# Substitutions in a minibinder against a Fructilactobacillus YslB family protein

The binder covered a mostly helical surface of a YslB family protein from Fructilactobacillus, where a stretch of leucines, isoleucines and tryptophan was interspersed with aspartates and asparagines.

Target sequence: MSKQNPSDFNKYQDLVPDLTDWNNFILRDELLPDLLNDDLSDILYWAGKNLAIKFPVTNSDLPAFFATNHWGTLNKQKESSQKVVWQLTGQPINNRLKMNKDCEFMLETGFLAQTQEQNSGSLSEAEYKKKLTGGIEITVVTDPNQPAPEQAENPTVVFPQTDPE

Starting binder, 67 residues: SLAELIAEPAERILPAHAEYRVAKANANSPEGERRFAEKTDEVVDIIFEFSKALYPGLEEYLREQNQ

Computed backbone of the complex, before any changes:
Amino acid sequence: MSKQNPSDFNKYQDLVPDLTDWNNFILRDELLPDLLNDDLSDILYWAGKNLAIKFPVTNSDLPAFFATNHWGTLNKQKESSQKVVWQLTGQPINNRLKMNKDCEFMLETGFLAQTQEQNSGSLSEAEYKKKLTGGIEITVVTDPNQPAPEQAENPTVVFPQTDPE
Amino acid sequence: SLAELIAEPAERILPAHAEYRVAKANANSPEGERRFAEKTDEVVDIIFEFSKALYPGLEEYLREQNQ
């Protein structure tokens, strides 16, 4: 977009009233696409992996991490030793698709790939697709014959919860 | 204004992105791959610095961890 002015900003804000969702939209769907163009998807996938290295999350806490960052509602659909299929839904997803039908979800995809790689110990990669029924499907594939590369070890992110479960 | 909001990030990201593209085109050896990863990390670090101001949920979570 070569033309941006204050009245356009106000129009976006009317469409997405939650300030955090609005700030996510500005970064993910306006600023970074404009600056990174054709490299956006590759860079954000890498960024998602780096974020997971900085903030390691257990598989059971992934839905809470996604909710806290307004990335959406995350649910596991299928799981096997070599593949995990996630569904990503909710108002943040609906708002981004409404505002920008071509929005990417590579940050979330890279985060899930790296999280699986760290938690399984084996090389993992992921991809996503937009579902016709709504929401995003993210598929993480793990190669059990290839060990994960060594990474800096950071403390696992802990969500407040009742310990005696 | 929006122009003021994006001016500083553009001044930082644009040269880092240009170096990323050069490193990507020259990633034809183990040394080239290491430099490409380095330049990718530099772009990503700028994105994270900027996104802290735009992702208050993550900052709030991290503050709760320090209690």

The binder's first helix lay along target L31, L35 and D39, while its second covered target L27, W46 and N50. All structures and outcomes here were computed predictions, not laboratory measurements. Each mutant was made from the best design so far, called the reference, and compared with it. Residues belong to the binder unless marked as the target's.

## H17L, Y61W and Q65R

With H17L, Y61W and Q65R, the modelled interface deteriorated. L17 still touched target L36 but could not make histidine's hydrogen bonds to target D39 and the L35 backbone. Near the C-terminus, W61 and R65 both lost hydrogen bonds to the backbone of target V158. No single substitution could be blamed.

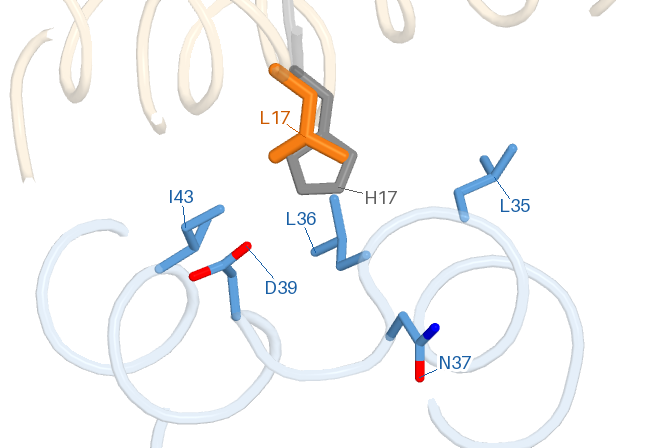
H17L beside target L35, L36 and D39, with the old side chain gray, the new one orange and target residues blue. The close-ups each come from a single predicted structure, whose polar contacts are dashed; the text goes by what most predictions agree on, which may be fewer bonds.

## L14R, E19A and D41N

Predicted binding was stronger with L14R, E19A and D41N, and this mutant became the reference. R14 rested on target L35 as leucine had, position 19 made no lasting contact, and N41 kept the hydrogen bond to target N50 but lost that to W46. The binder shifted, bringing L54, Y55 and L58 against target I26, L19 and W22, respectively. That repacking may have helped, though its cause was not isolated.

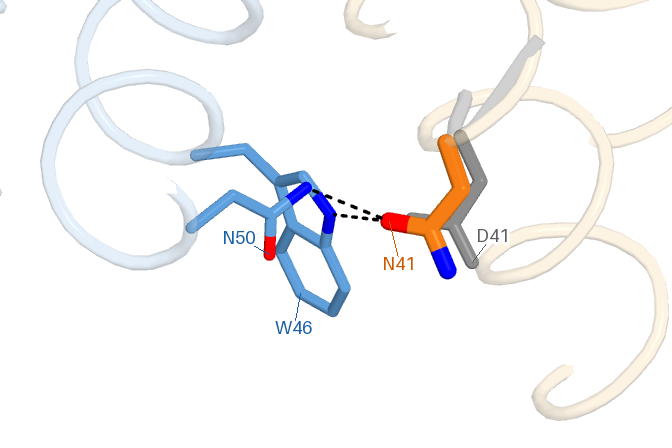
D41N with target W46 and N50.

## A37E, F50M and L62R

A37E, F50M and L62R left the modelled interface about the same, so none was kept. E37 stayed on target W46, and M50 held target L27 but released L31. R62 exchanged packing against target F9 and W22 for a hydrogen bond to the target P17 backbone.

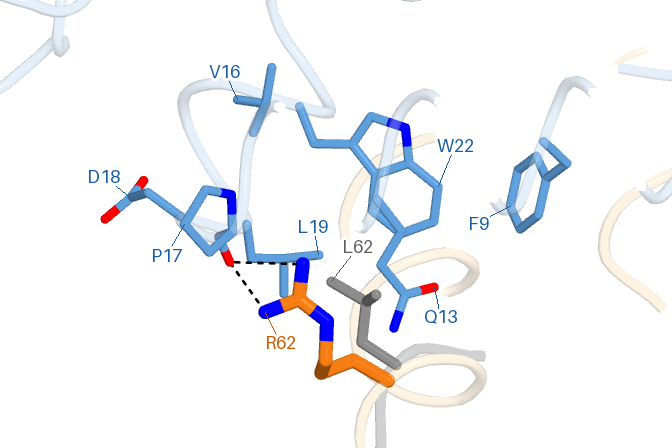
L62R near target F9, P17, L19 and W22.

## H17S, R21Y and Q65Y

The modelled interaction got much weaker with H17S, R21Y and Q65Y. In the reference, H17 and R21 both engaged target D39, the arginine through a salt bridge, while Q65 had no consistent partner. The mutant could not be placed reliably, so disruption around that aspartate was only a plausible explanation.

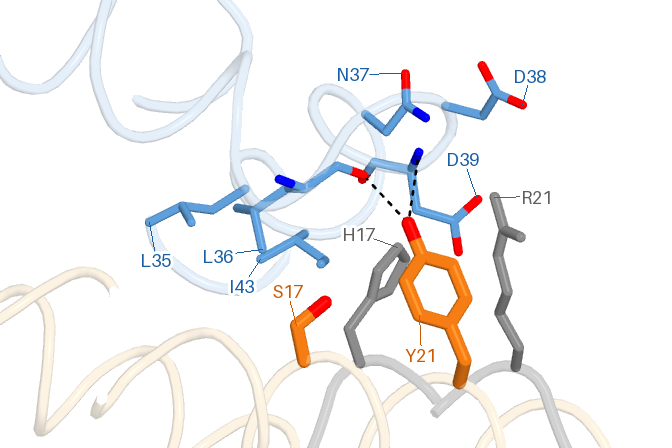
H17S and R21Y with target L35, L36, N37 and D39.

## Y61W

Y61W alone made little difference to predicted binding and was dropped. Tyrosine had leaned on target F9, whereas tryptophan found no regular partner, suggesting that this contact was dispensable.

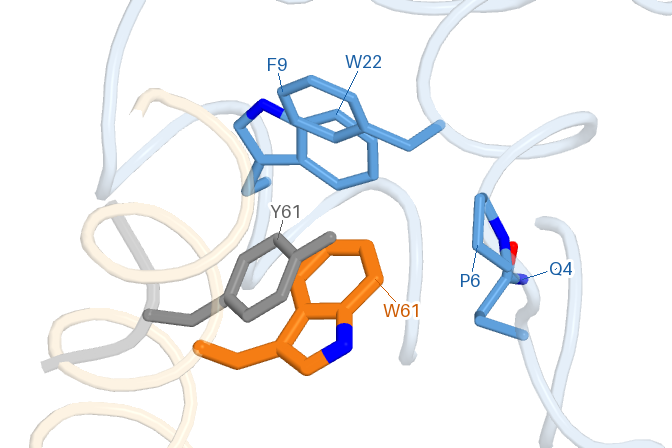
Y61W near target F9 and W22.

## H17L

The modelled interface held steady with H17L alone, and the reference stood. Leucine again gave up the hydrogen bonds while staying against target L36, so fit may have mattered more than those bonds. Because the reference had changed, this did not pin the first mutant's decline on Q65R.

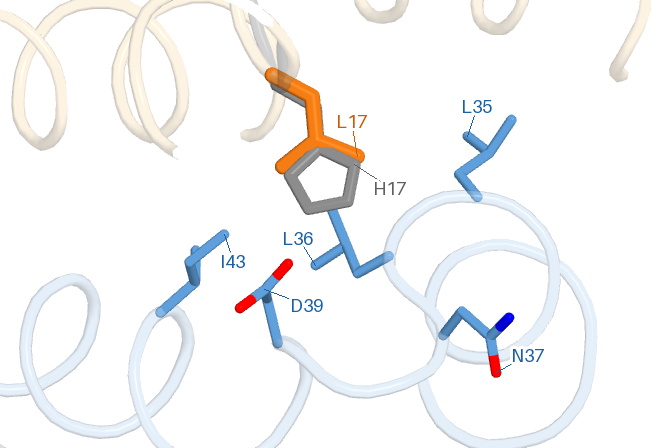
H17L with target L35, L36 and D39.

## R14Y

R14Y weakened the modelled interaction. Arginine had lain against target L35, but tyrosine made no persistent contact, and A10 also left that leucine. Since L14 had reached it too, a flexible aliphatic segment probably suited this spot better than a ring.

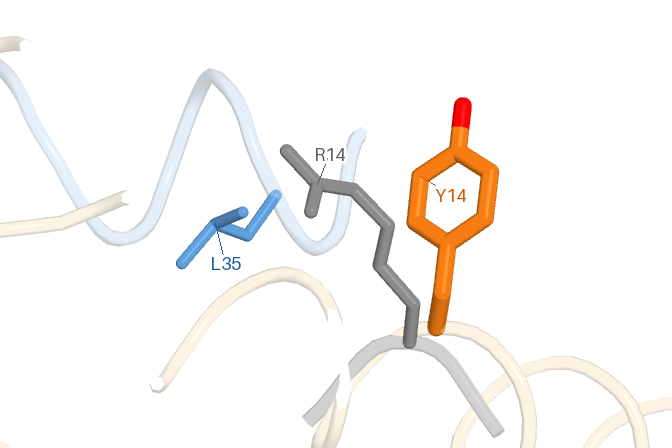
R14Y beside target L35.

## L62K

Predicted binding was essentially unchanged by L62K, which was not retained. Lysine surrendered the packing on target F9, L19 and W22 and, like arginine earlier, hydrogen-bonded to the target P17 backbone, apparently an even trade.

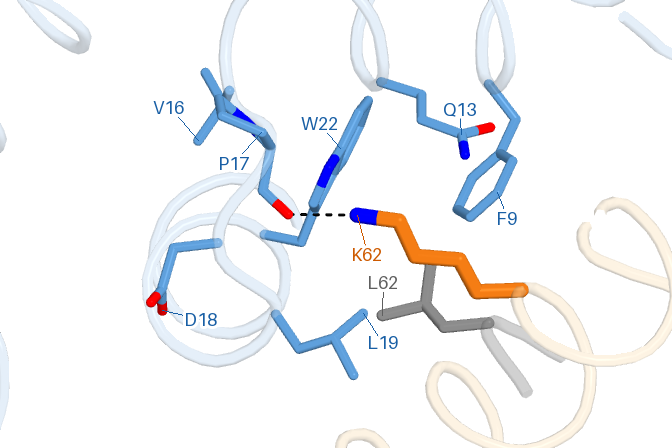
L62K among target F9, P17, L19 and W22.

## D45E, L58V and E59P

With D45E, L58V and E59P, the modelled interface neither improved nor deteriorated, leaving the reference in place. Position 45 remained out of contact. The binder shifted, moving position 58 from target W22 and N23 to N69, and position 59 from target L19 to T68. This end seemed to have comparable alternative placements.

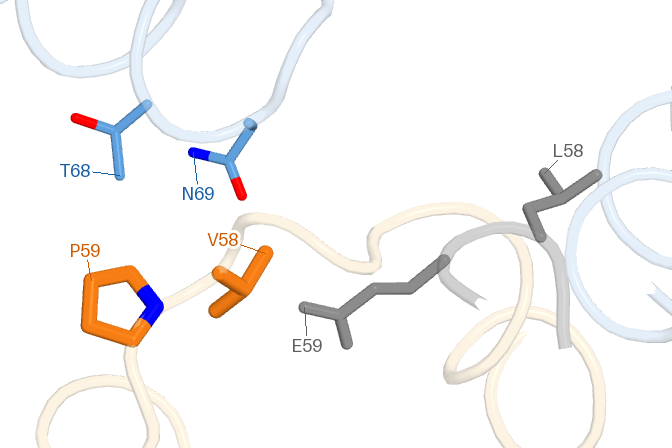
L58V and E59P near target T68 and N69, with the old binder laid onto the new pose.

## V43M, F48L and L54E

Together, V43M, F48L and L54E made predicted binding weaker. M43 stayed on target I43, but where F48 had spanned target A47, N50, L51 and K54, the smaller leucine reached only target L51. As the binder moved, the now charged position 54 left target N23 and I26 for N24. Either loss of hydrophobic coverage could have contributed.

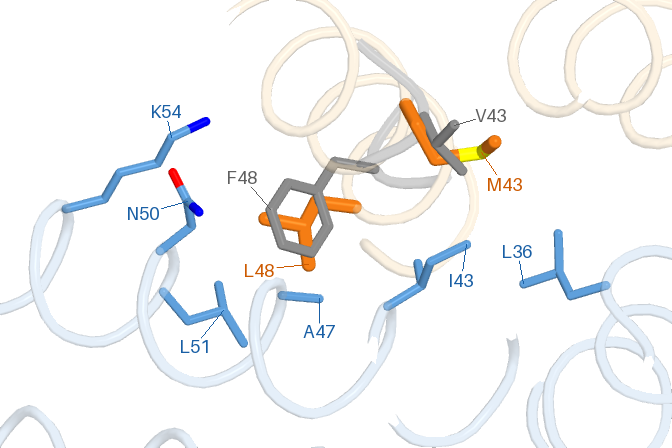
F48L and V43M with target I43, A47, L51 and K54.

## H17W

The modelled interface deteriorated sharply with H17W. Tryptophan preserved the packing on target L36 and the hydrogen bond to target D39, but lost the bond to the target L35 backbone. Leucine had lost that bond without penalty, making the bulky ring the likelier problem.

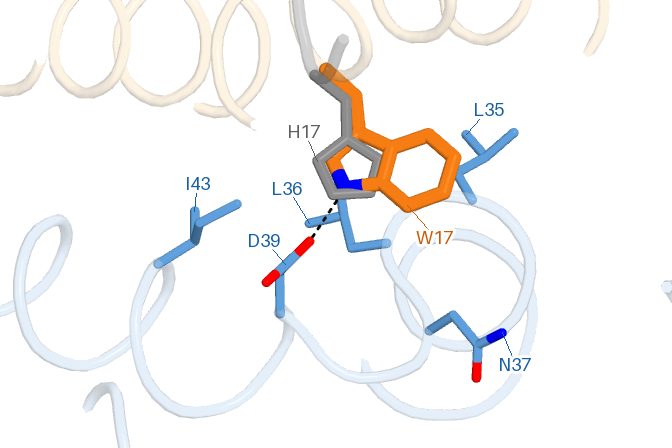
H17W beside target L35, L36 and D39.

## P9N

P9N improved the modelled interface and was carried into the reference. Neither residue made sustained contact with the target, so the contacts did not explain the gain. Proline lacks a backbone amide hydrogen, and replacing it may have regularized the first helix.

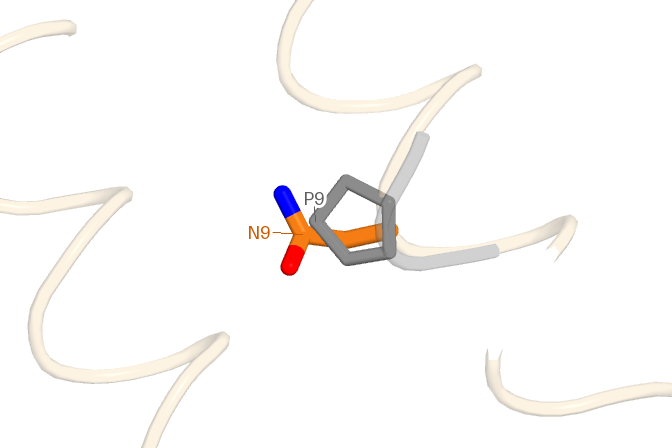
P9N, with the old binder laid onto the new pose and no target residue close enough to draw.

## H17F

Predicted binding was weaker with H17F. The ring touched target L36, D39 and I43 but made neither of histidine's hydrogen bonds. Farther away, S51 and Y55 lost theirs to target N23 and T20. As with tryptophan, a larger aromatic seemed to fit poorly.

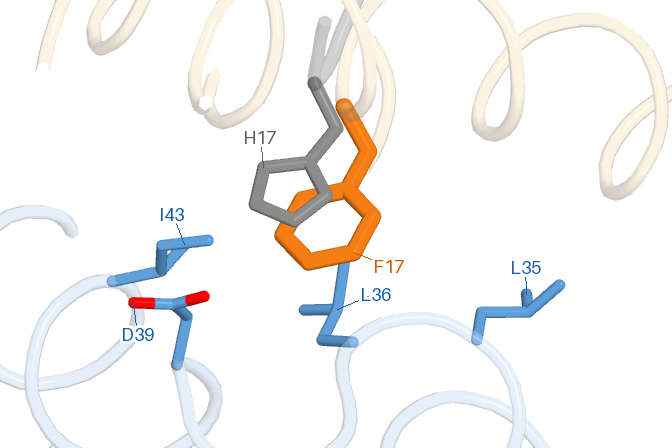
H17F against target L36, D39 and I43.

## I6F, R21Y and N41W

I6F, R21Y and N41W greatly weakened the modelled interaction. The binder shifted, and position 6 moved from target L31 to I26. Neutral Y21 only grazed target D39, forfeiting the salt bridge, while W41 lay against target W46 and N50 without asparagine's hydrogen bonds. These polar losses were plausible causes, but were not tested separately.

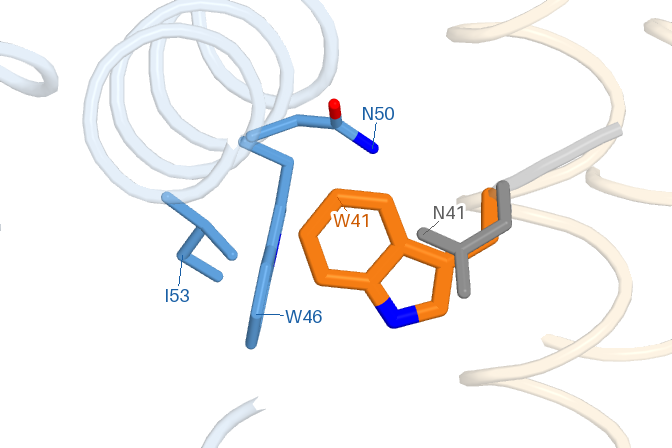
N41W with target W46, N50 and I53.

## L54N

Predicted binding became far weaker with L54N. Asparagine hydrogen-bonded to target N23 but abandoned target I26, and in the shifted binder Y55 lost target L19 and T20. Leucine's nonpolar packing had probably helped seat this part of the second helix.

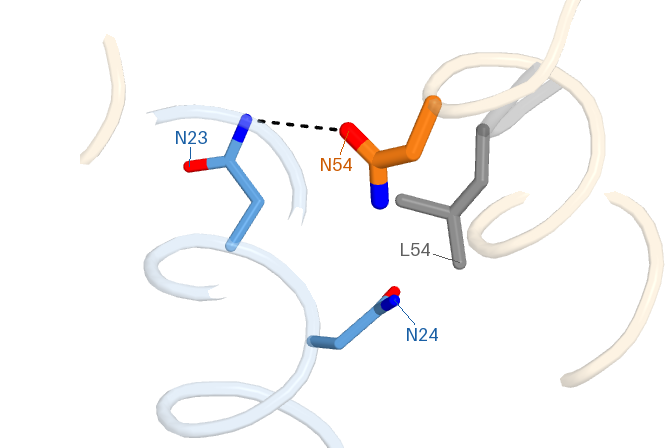
L54N near target N23 and N24, with the old binder laid onto the new pose.

## A10L, R14L and H17R

With A10L, R14L and H17R, the modelled interface deteriorated markedly. L10 remained on target L35, which L14 only brushed. R17 formed a salt bridge to target D39 while K24 lost its own, so the added charge may simply have displaced an existing partner. The three effects could not be separated.

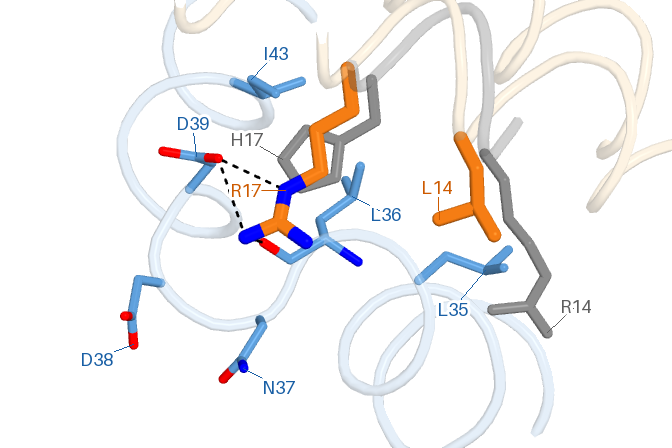
H17R and R14L with target L35, L36 and D39.

## I6M, F48I and E59D

The modelled interaction was much weaker after I6M, F48I and E59D. Position 6 switched from target L31 to I26, and the shorter D59 lost target L19. F48 had covered target A47 and L51, whereas isoleucine scarcely reached target L51 and K54. This again hinted that the ring mattered, without isolating it.

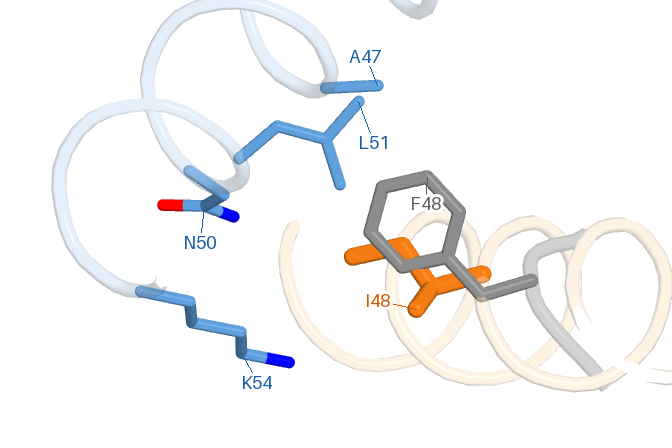
F48I facing target A47, L51 and K54.

## L54Y

L54Y weakened predicted binding. Tyrosine contacted target N23 and L27 but not I26, the binder shifted, and Y55 again lost target L19 and T20. Both a small amide and a large ring thus seemed unable to reproduce leucine's fit.

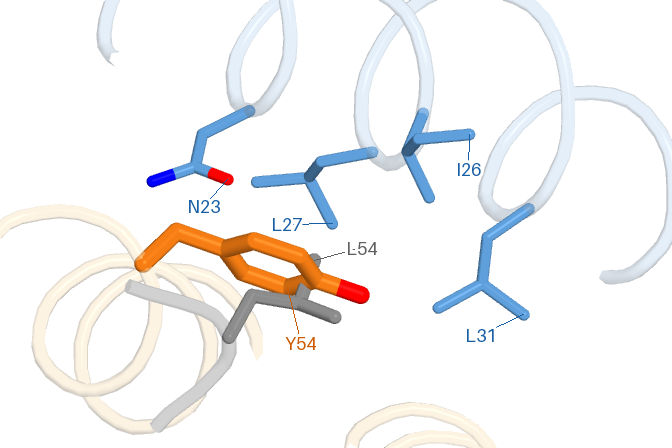
L54Y among target N23, I26 and L27.

## S51D

The modelled interaction got stronger with S51D, which was kept. Aspartate maintained a side-chain hydrogen bond to target N23, though not serine's backbone one, and added contact with target L27. Y55 traded its bond to target T20 for a backbone bond to target N23. A carboxylate readily accepts hydrogen bonds from an amide, which may explain the gain.

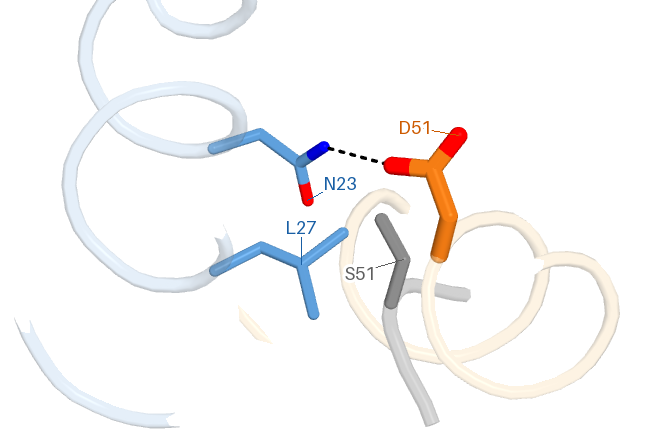
S51D with target N23 and L27.

## The resulting design and the target's preferences

The best design carried P9N, L14R, E19A, D41N and S51D, and its predicted binding was far stronger than the starting binder's.

Final sequence: SLAELIAENAERIRPAHAAYRVAKANANSPEGERRFAEKTNEVVDIIFEFDKALYPGLEEYLREQNQ

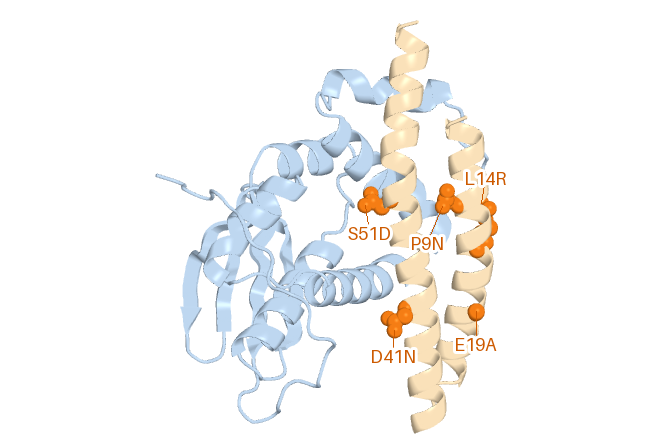
The final complex, with the target pale blue, the binder pale orange and side chains that differ from the start as orange spheres.

On the first helix, the predictions favored aliphatic packing from positions 6, 10, 13 and 14 against target L31 and L35, with positive R21 and K24 facing the acidic patch of target D39 and D42. Position 17 accepted histidine or leucine, and asparagine was preferred to proline at position 9.

On the second helix, they favored hydrophobic V43, V44, I47, F48 and F50 over the target's nonpolar stretch, with a small hydrogen-bonding residue at 41 beside target W46 and N50, although none of these was tested alone. Single substitutions supported aspartate at 51 by target N23 and leucine at 54 against target I26. Positions 61 and 62 were tolerant.

The clearest things to avoid were larger aromatics at 17, tyrosine at 14, and asparagine or tyrosine at 54. Replacing I6, R21 or F48 also accompanied weaker predicted binding, but always alongside other substitutions.